Designing an antibody Fv against a bacterial DUF2141 domain-containing protein

The starting design is an antibody Fv that sits mainly on loops of its target, a bacterial DUF2141 domain-containing protein. All structures and binding outcomes here are computational estimates, and none has been measured.

Target: MLLLGLAGQGKAMDVDVIARGLRNHEGSVLFALFIEPRGFPGRGELAAMRVEVPIDADQVQARFSDVPDGQALAVAVLHDEDGDKRMATGLFGMPKEGFGVSRNPRILFGPPRFEDARLVPVPGQPIIIDMKYF

Starting design: VH: EVQLVQSGPEVKKPGASIKVSCRASGYTFTDYVVTWVRQAPGQGLEWMGWIIPRIGETNSAQKFQGRVTMTTDTSTSTAYMEVRSLRSDDTAVYYCARIDWGFNEDDYFEYWGQGTLVTVSS VL: DIVMTQSPLSLPVTLGQPASISCRSSRGLNSDDGKNYLNWFQQRPGQSPRRLIHNANNRDSGVPDRFSGSGSRTDFTLKISRVEAEDVGVYYCMQTREEPFTFGQGTKVEIK

Structure prediction before any mutation:
């Protein structure tokens, strides 16, 4: 009798993300978790997971459940002040709403790259993202 | 129509300062980064730095830090770049440019001012 | 700082013939997003620079299709399939992989 076991299954974890420094409580905060560079940071529809969180404080928290332990990832966060669930940008691309990514890279010439935001989450340690407004 | 119109040419003596202006029109000034590039006569292009008009945050190449100040006046949609303690090797055409972030590849444009010749001679 | 090296520095061409310009970087311009952070600019005599190509191989809007970019990591090429009189000028590569952003020395294209 041949038995097929589930040996070697990786652990899963919850990944908590805190967006702080919100300039107001209008609208909501959109969290997008990416496990690959494709679409990062502005194409949230290509993210592996998305969470929308209403605002009741100067910071908000999202939880991503069942993330494989040891998974390299990056998180992009949008303060969706007008409720249209998309990043508002000026003509030809600079964000008009609050925006942040994991690891809080310094503002560079152009959007943050996945490599600059990529991390492996540590169980029990939330990812802290500081919102930037332009 | 997007335009970046710079101040006119200037002649300066060594040790003086120059403040080049770059007036933007045809777009929302505070939505875009302004960058500065210079070109010595007969030479190539040299990146100087950038400024984010809404918040005043800047970065510049290390060789210019301490001598160059970038500012904006959002009420007039104008960017400024000042070079202090001018030397003859600061003689160049100075350009401002607006650089898009590239979130939307179909709208991936950039725009340049006409350039400002600054001549430093004794 | 990333050093950008262009060749040739002077390129006389015959109208209607192809032209090719090489750009080499001292460090890789690639990223794990699949992009190469290399741009090509044209500067016609007496004019401001104009970007032709972004991310190594993407033509900017309004740039004629006779211009193309190729290459990856450290080696890049700008090609003009059929040179026209209006293509006279200096061409620069520029990296935006890391600050300070740096240009190549320029390649002067002229009609012989």
């Amino acid at each position: 009798m041949l038995l097929l076991g589930l040996a070697g299954q990786g652990k899963a974890m919850d990944v908590d993300v805190i967006a702080r420094g919100l300039r107001n409580h209008e609208g909501s905060v959109l969290f997008a978790l990416f496990i690959e560079p494709r679409g990062f940071p502005g194409r949230g529809e290509l993210a592996a997971m998305r969470v929308e969180v209403p605002i009741d404080a100067d910071q908000v928290q999202a939880r991503f459940s069942d993330v494989p332990d040891g998974q390299a990832l990056a998180v992009a966060v949008l303060h969706d002040e007008d409720g249209d669930k998309r990043m508002a940008t000026g003509l030809f691309g600079m964000p008009k709403e609050g925006f942040g990514v994991s690891r809080n890279p310094r503002i560079l010439f152009g959007p943050p790259r996945f490599e600059d935001a990529r991390l492996v989450p540590v169980p029990g340690q939330p990812i802290i993202i500081d919102m930037k407004y332009f | 129509e997007v335009q970046l119109v710079q101040s006119g040419p200037e002649v300066k003596k060594p040790g003086a300062s120059i403040k080049v202006s770059c007036r933007a029109s045809g777009y929302t000034f505070t939505d875009y980064v302004v960058t500065w590039v210079r070109q010595a006569p007969g030479q190539g292009l040299e990146w100087m730095g950038w400024i984010i008009p809404r918040i005043g945050e800047t970065n510049s190449a290390q060789k210019f830090q301490g001598r160059v100040t970038m500012t904006t006046d959002t009420s007039t949609s104008t960017a400024y770049m000042e070079v202090r303690s001018l030397r003859s090797d600061d003689t160049a055409v100075y350009y401002c440019a607006r650089i898009d972030w590239g979130f939307n590849e179909d709208d991936y444009f950039e725009y340049w001012g006409q350039g400002t010749l600054v001549t430093v001679s004794s | 700082d990333i050093v950008m090296t262009q060749s040739p520095l002077s390129l006389p061409v015959t109208l209607g013939q192809p032209a090719s310009i090489s750009c080499r970087s001292s460090r890789g311009l690639n990223s794990d997003d699949g992009k190469n952070y290399l741009n090509w600019f044209q500067q016609r005599p007496g004019q401001s620079p104009r970007r032709l190509i972004h991310n190594a191989n993407n033509r900017d809007s309004g740039v004629p299709d006779r211009f193309s970019g190729s290459g990856s990591r450290t080696d890049f090429t700008l090609k003009i399939s059929r040179v026209e009189a209006e293509d006279v000028g200096v061409y620069y590569c520029m990296q935006t992989r890391e600050e300070p952003f740096t240009f190549g020395q320029g390649t002067k294209v002229e009609i012989k």

Numbering runs sequentially along each chain, without an antibody scheme. Binder residues are marked heavy or light. Heavy Trp101 and heavy Phe103, in CDR-H3, lie against a nonpolar stretch that includes target Pro95 and Pro111. Other heavy residues meet target Phe92, Phe109 and Phe134, while the light chain reaches target Arg113 and Glu115. Each step makes swaps in the template, the best design so far, and is compared with it.

1. Heavy N59E + heavy D107Y. Heavy Asn59 grazes target Arg106, and heavy Asp107 rests on target Phe92. Is predicted binding up, down or flat? Result: Up, and this variant becomes the template. Heavy Glu59 forms a salt bridge with target Arg106, heavy Tyr107 stays on target Phe92, and heavy Trp50 gains target Leu108. The new charge pair is a plausible cause, though neither swap is tested alone.

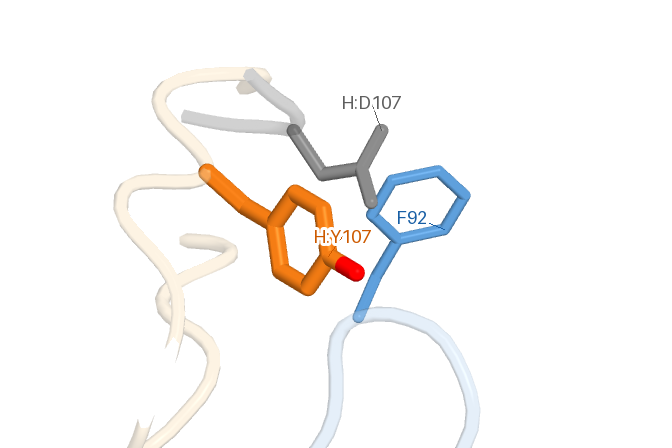
Heavy D107Y beside target Phe92, with the old side chain gray, the new one orange and the target's residues blue. In every panel, a dashed line is a polar contact in that particular model; the discussion ignores those that don't recur across predictions.

2. Heavy I55Y + heavy E59I. Heavy Ile55 lies against target Phe134, and heavy Glu59 pairs with target Arg106. How does the variant fare in the prediction? Result: It fares far worse, and the template stays. No reliable binding arrangement emerges. Isoleucine cannot keep the salt bridge, and tyrosine may be too bulky beside target Phe134.

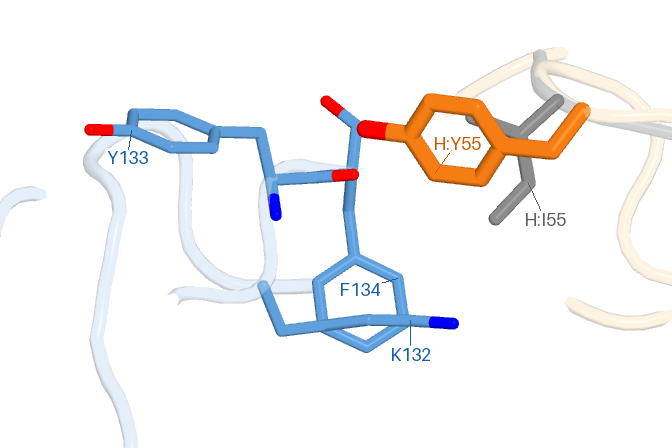
Heavy I55Y, laid onto the template's pose, near target Lys132, Tyr133 and Phe134.

3. Heavy F109K + light E98D. Heavy Phe109 touches target Phe92, while light Glu98 has no consistent partner. Is the variant expected to hold on more tightly? Result: Seemingly not; its grip stays similar, so the template is unchanged. Heavy Lys109 makes no lasting contact, and light Asp98 only brushes target Arg113. The lost aromatic contact appears to matter little.

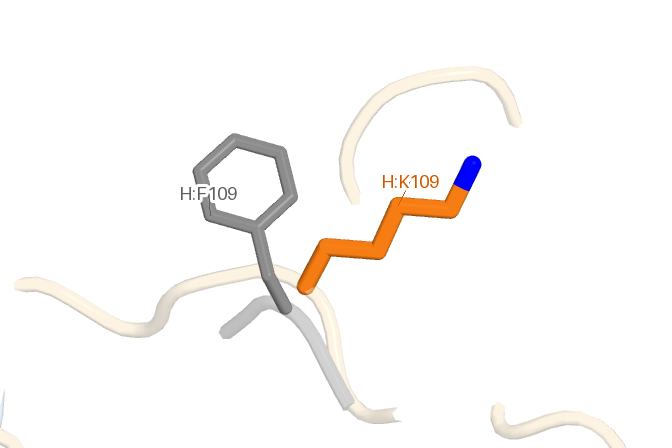
Heavy F109K, with no target residue near enough to be drawn.

4. Heavy I99F + heavy Y107D. Heavy Ile99 meets target Phe109, and heavy Tyr107 meets target Phe92. Do these swaps improve, impair or maintain modelled binding? Result: They likely maintain it, and neither is adopted here. Both new residues keep the same partners. Restoring heavy Asp107 at no evident cost hints that heavy Glu59 mattered more in step 1, although heavy Phe99 could be masking a loss.

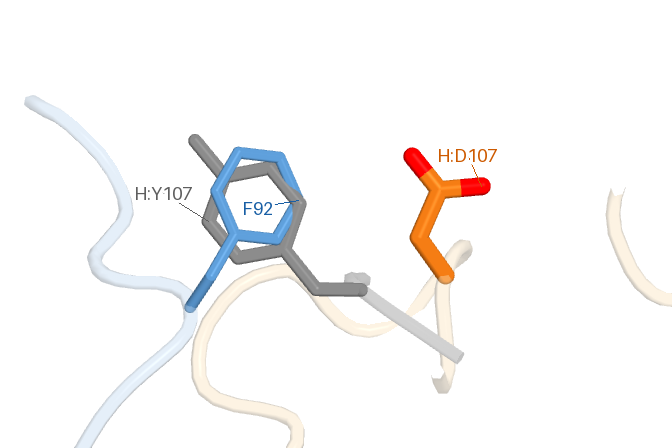
Heavy Y107D beside target Phe92.

5. Heavy W50L + heavy I99K + heavy Y107D. The old residues touch target Leu108, Phe109 and Phe92, respectively. Does predicted binding weaken or strengthen? Result: It strengthens, and all three swaps enter the template. Heavy Lys99 hydrogen-bonds to the backbone of target Phe109, against which heavy Leu50, Trp47 and Glu59 now pack. Heavy Glu57 gains target Leu108, and heavy Asp107 only skims target Phe92. The smaller leucine may let the target loop settle in while lysine anchors it, offsetting hydrogen bonds lost by heavy Asp31, heavy Arg54 and light Asp32.

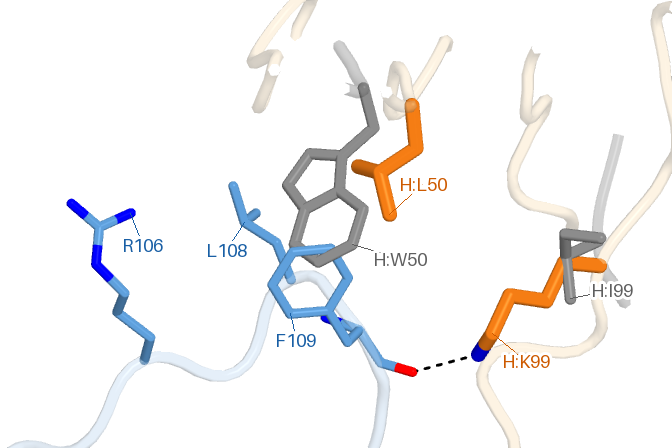
Heavy W50L + heavy I99K with target Arg106, Leu108 and Phe109.

6. Heavy D31F + heavy W101Q + light D32N. Heavy Asp31 lightly touches target Met94 and Lys96. Heavy Trp101 nestles among target Met94, Pro95, Phe99, Ile107, Gly110, Pro111 and Phe134, and hydrogen-bonds to the Ile107 backbone. Light Asp32 lies by target Pro37 and Glu115 and forms a salt bridge with target Arg118. Does computed binding go up, go down or stay flat? Result: Down sharply, so the swaps are dropped. The model cannot place this variant with confidence. Glutamine probably cannot fill the tryptophan's broad nonpolar site, but the other swaps, including the loss of the salt bridge, may contribute.

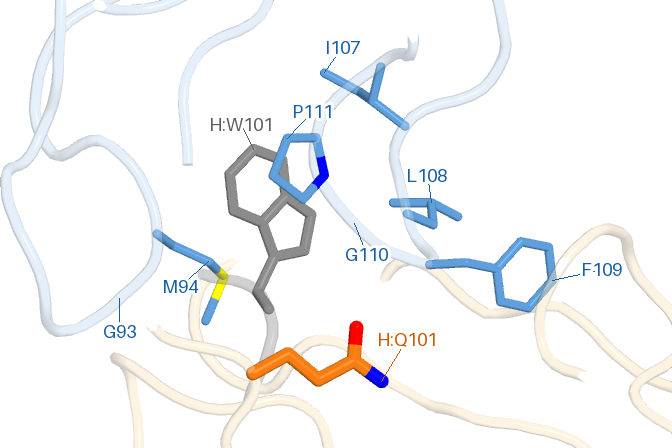
Heavy W101Q, laid onto the template's pose, among target Met94, Ile107, Gly110 and Pro111.

7. Heavy Y32F + heavy V33P. Heavy Tyr32 makes only glancing contact with target Phe92 and Met94, as does heavy Val33 with target Met94 and Leu108. How does this variant compare in the model? Result: It fares better and becomes the template. Heavy Phe32 packs against target Phe92 and Gly93, and heavy Pro33 against target Met94. Heavy Asp31 and Arg54 regain hydrogen bonds to the target backbone, and heavy Leu50 reaches target Leu108. A less polar, stiffer CDR-H1 may suit this greasy loop.

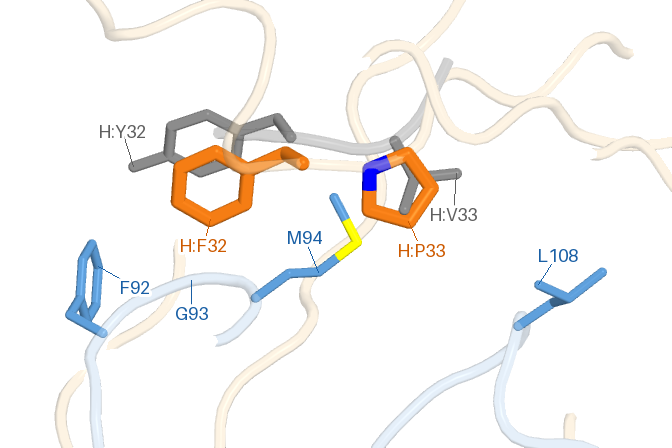
Heavy Y32F + heavy V33P with target Phe92, Gly93, Met94 and Leu108.

8. Light Y37F + light F101Y. Light Tyr37 leans on target Arg113, and light Phe101 on target Phe109. Is a tighter hold predicted? Result: Seemingly not; the grip loosens, and the template stands. Both rings keep their partners, but light Ser31 loses its hydrogen bond to target Glu115, light Asp32 leaves target Pro37, and heavy Leu50 leaves target Leu108. The contacts do not reveal which hydroxyl change is responsible.

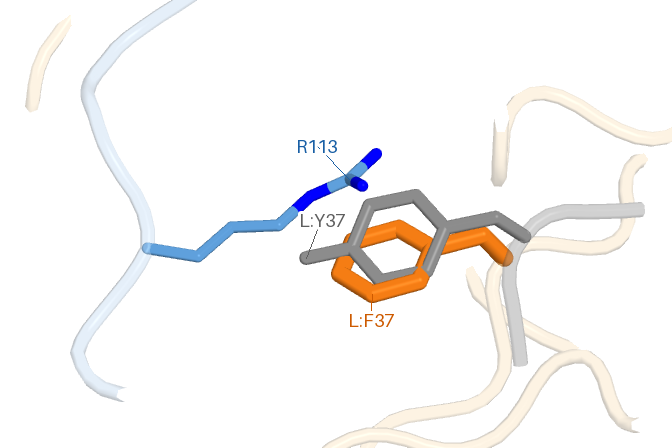
Light Y37F beside target Arg113.

9. Heavy F103I + light D32W. Heavy Phe103 fits among target Pro41, Gly42, Pro95, Phe99 and Pro111. Light Asp32 touches target Pro37 and Glu115 and pairs with target Arg118. Is binding expected to improve, suffer or hold? Result: It likely suffers greatly, and neither swap is kept. Heavy Ile103 picks up target Ala88 but loses Pro95 and Pro111. Light Trp32 lies on target Glu115 and Arg118 without a salt bridge, and heavy Trp101 loses its backbone hydrogen bond to target Gly93. Poorer packing against the prolines and the missing charge pair could both be costly.

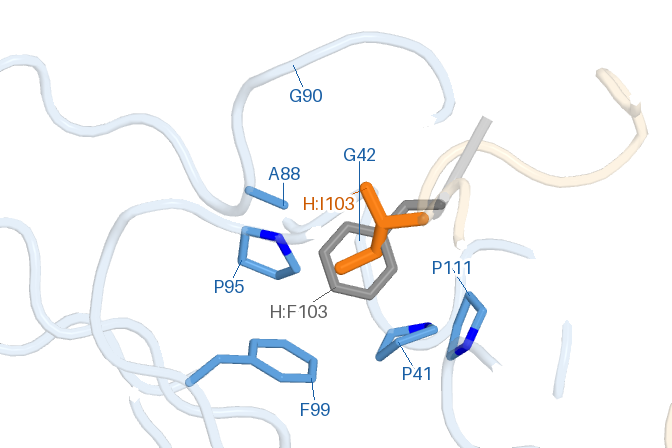
Heavy F103I near target Pro41, Gly42, Ala88, Pro95, Phe99 and Pro111.

10. Light Y37K + light E99D. Light Tyr37 packs against target Arg113, and light Glu99 against target Phe109. Is modelled binding weaker or stronger? Result: Much weaker, so the template remains. Light Asp99 still touches target Phe109, but light Lys37 finds no stable partner, and light Ser31 again loses its bond to target Glu115. Replacing a ring with a positive charge next to an arginine is the likelier problem.

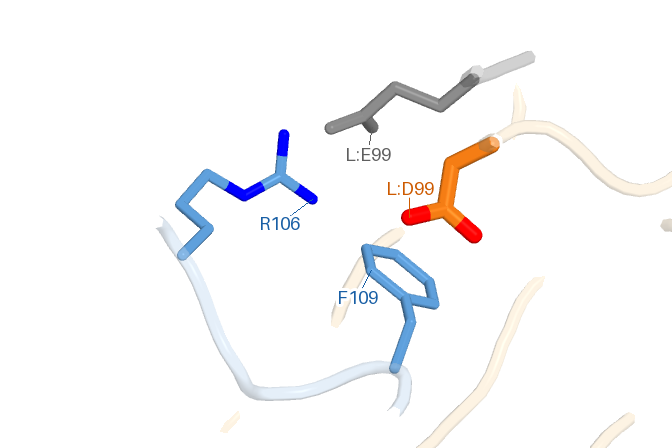
Light E99D near target Arg106 and Phe109.

11. Heavy L50Y + heavy F103G. Heavy Leu50 contacts target Leu108 and Phe109, and heavy Phe103 occupies its proline-lined pocket. Up, down or flat for predicted binding? Result: Far down, and the variant is set aside. Heavy Tyr50 keeps both partners, while heavy Gly103 loses hold of the target. Heavy Trp101 makes new contacts, but heavy Trp47 and Glu59 leave target Phe109, and heavy Ile52 leaves target Phe134. The emptied pocket probably hurts, as may renewed bulk at heavy position 50.

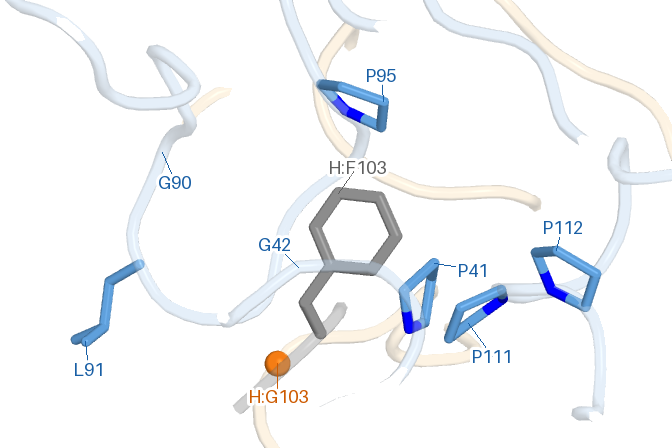
Heavy F103G near target Pro41, Gly42, Pro95 and Pro111.

12. Heavy D31L + heavy R54I + light D33F. Heavy Asp31 has a salt bridge to target Lys96 and a backbone hydrogen bond to target Met94. Heavy Arg54 hydrogen-bonds to the backbone of target Pro95 and Phe134. Light Asp33 just reaches target Pro37 and Arg113. How is the variant predicted to fare? Result: It fares far worse, leaving the template in place. No dependable pose is found. Nonpolar side chains cannot supply the salt bridge or the arginine's hydrogen bonds, which may explain the drop.

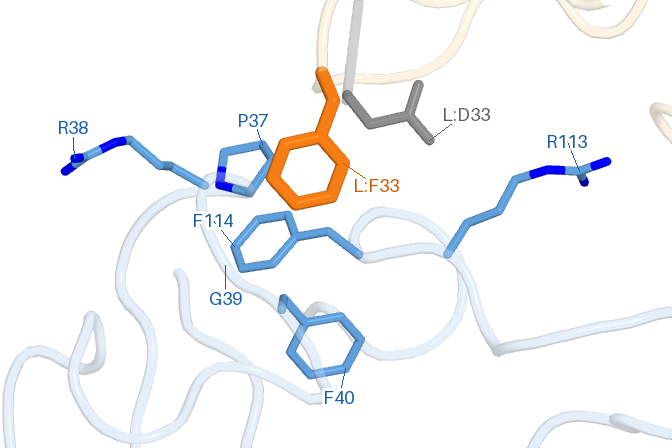
Light D33F, laid onto the template's pose, near target Pro37, Arg38, Phe40, Arg113 and Phe114.

13. Light S31N + light E99V. Light Ser31 hydrogen-bonds to target Glu115, and light Glu99 rests against target Phe109. Does the modelled variant hold on more tightly? Result: Seemingly not; its grip loosens greatly, and the swaps are discarded. Light Asn31 touches target Glu115 without the hydrogen bond, and light Val99 stays on target Phe109. Light Asp33 gains target Pro37, but heavy Leu50 and Ile52 lose target Leu108 and Phe134, respectively. Serine's short hydroxyl side chain may help position the whole Fv, though the valine's part is unresolved.

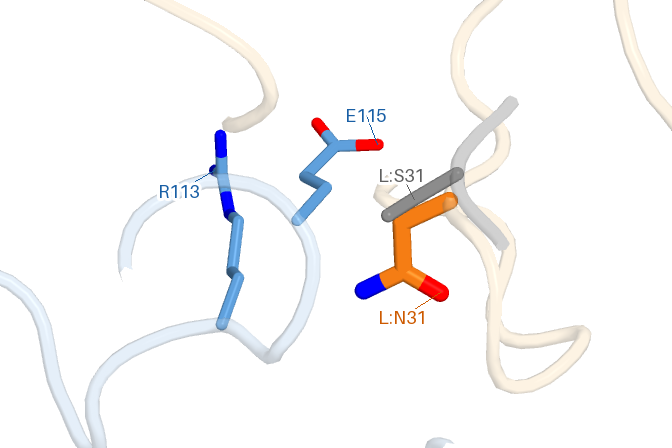
Light S31N with target Arg113 and Glu115.

14. Heavy G102K + heavy N104I. Heavy Gly102 brushes target Leu91, Gly93 and Pro111, and heavy Asn104 brushes target Phe92. Do the swaps improve, impair or maintain computed binding? Result: They likely impair it and are not carried forward. Heavy Lys102 reaches target Phe92, and heavy Ile104 reaches target Arg43 and Gly90. However, heavy Trp101 loses its backbone bond to target Gly93, heavy Leu50 loses target Leu108, and light Asp32 loses target Pro37. Glycine may allow a loop shape that seats the neighbouring tryptophan.

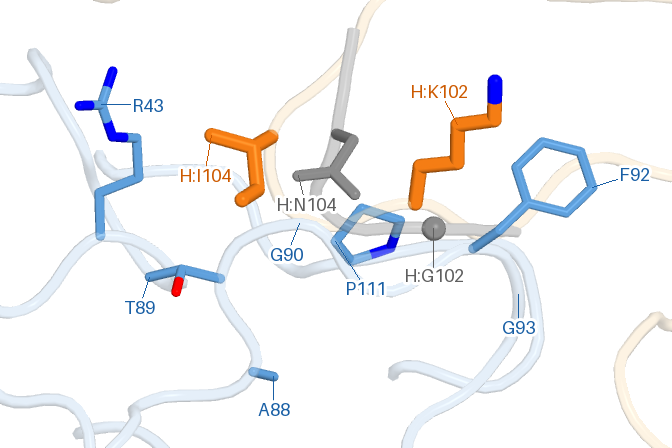
Heavy G102K + heavy N104I near target Arg43, Gly90, Phe92, Gly93 and Pro111.

The best design overall comes from step 7. It differs from the start by Y32F + V33P + W50L + N59E + I99K, all in the heavy chain. Its predicted binding is far better than the starting design's, and its interface is modelled with confidence.

Final design: VH: EVQLVQSGPEVKKPGASIKVSCRASGYTFTDFPVTWVRQAPGQGLEWMGLIIPRIGETESAQKFQGRVTMTTDTSTSTAYMEVRSLRSDDTAVYYCARKDWGFNEDDYFEYWGQGTLVTVSS VL: DIVMTQSPLSLPVTLGQPASISCRSSRGLNSDDGKNYLNWFQQRPGQSPRRLIHNANNRDSGVPDRFSGSGSRTDFTLKISRVEAEDVGVYYCMQTREEPFTFGQGTKVEIK

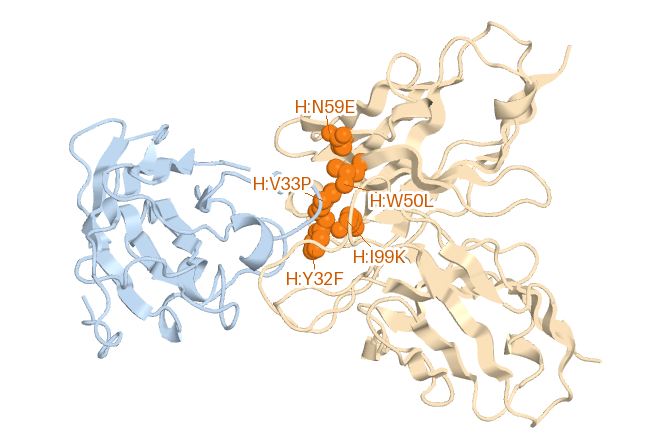
The whole final complex, with the target pale blue, the binder pale orange and side chains that differ from the start as orange spheres.

What does this target want? Since the swaps came in groups, each position's role is an inference. The predictions favor large aromatics at heavy 101 and 103, filling the surface around target Pro95 and Pro111, with glycine between them. They favor heavy Phe32 and Pro33 on the target's Phe92 to Met94 loop. Around target Phe109 they favor heavy Leu50, light Phe101 and a backbone hydrogen bond from heavy Lys99, and beside target Phe134, heavy Ile55.

Around this core, they favor acidic residues at heavy 31, heavy 59 and light 32, facing target Lys96, Arg106 and Arg118, respectively. Heavy Arg54 bonds to the target backbone, light Ser31 to target Glu115, and light Tyr37 lies on target Arg113. Heavy 107, heavy 109 and light 98 seem tolerant. The predictions argue against shrinking the central aromatics, trading polar anchors for nonpolar bulk, or placing a positive charge at light 37.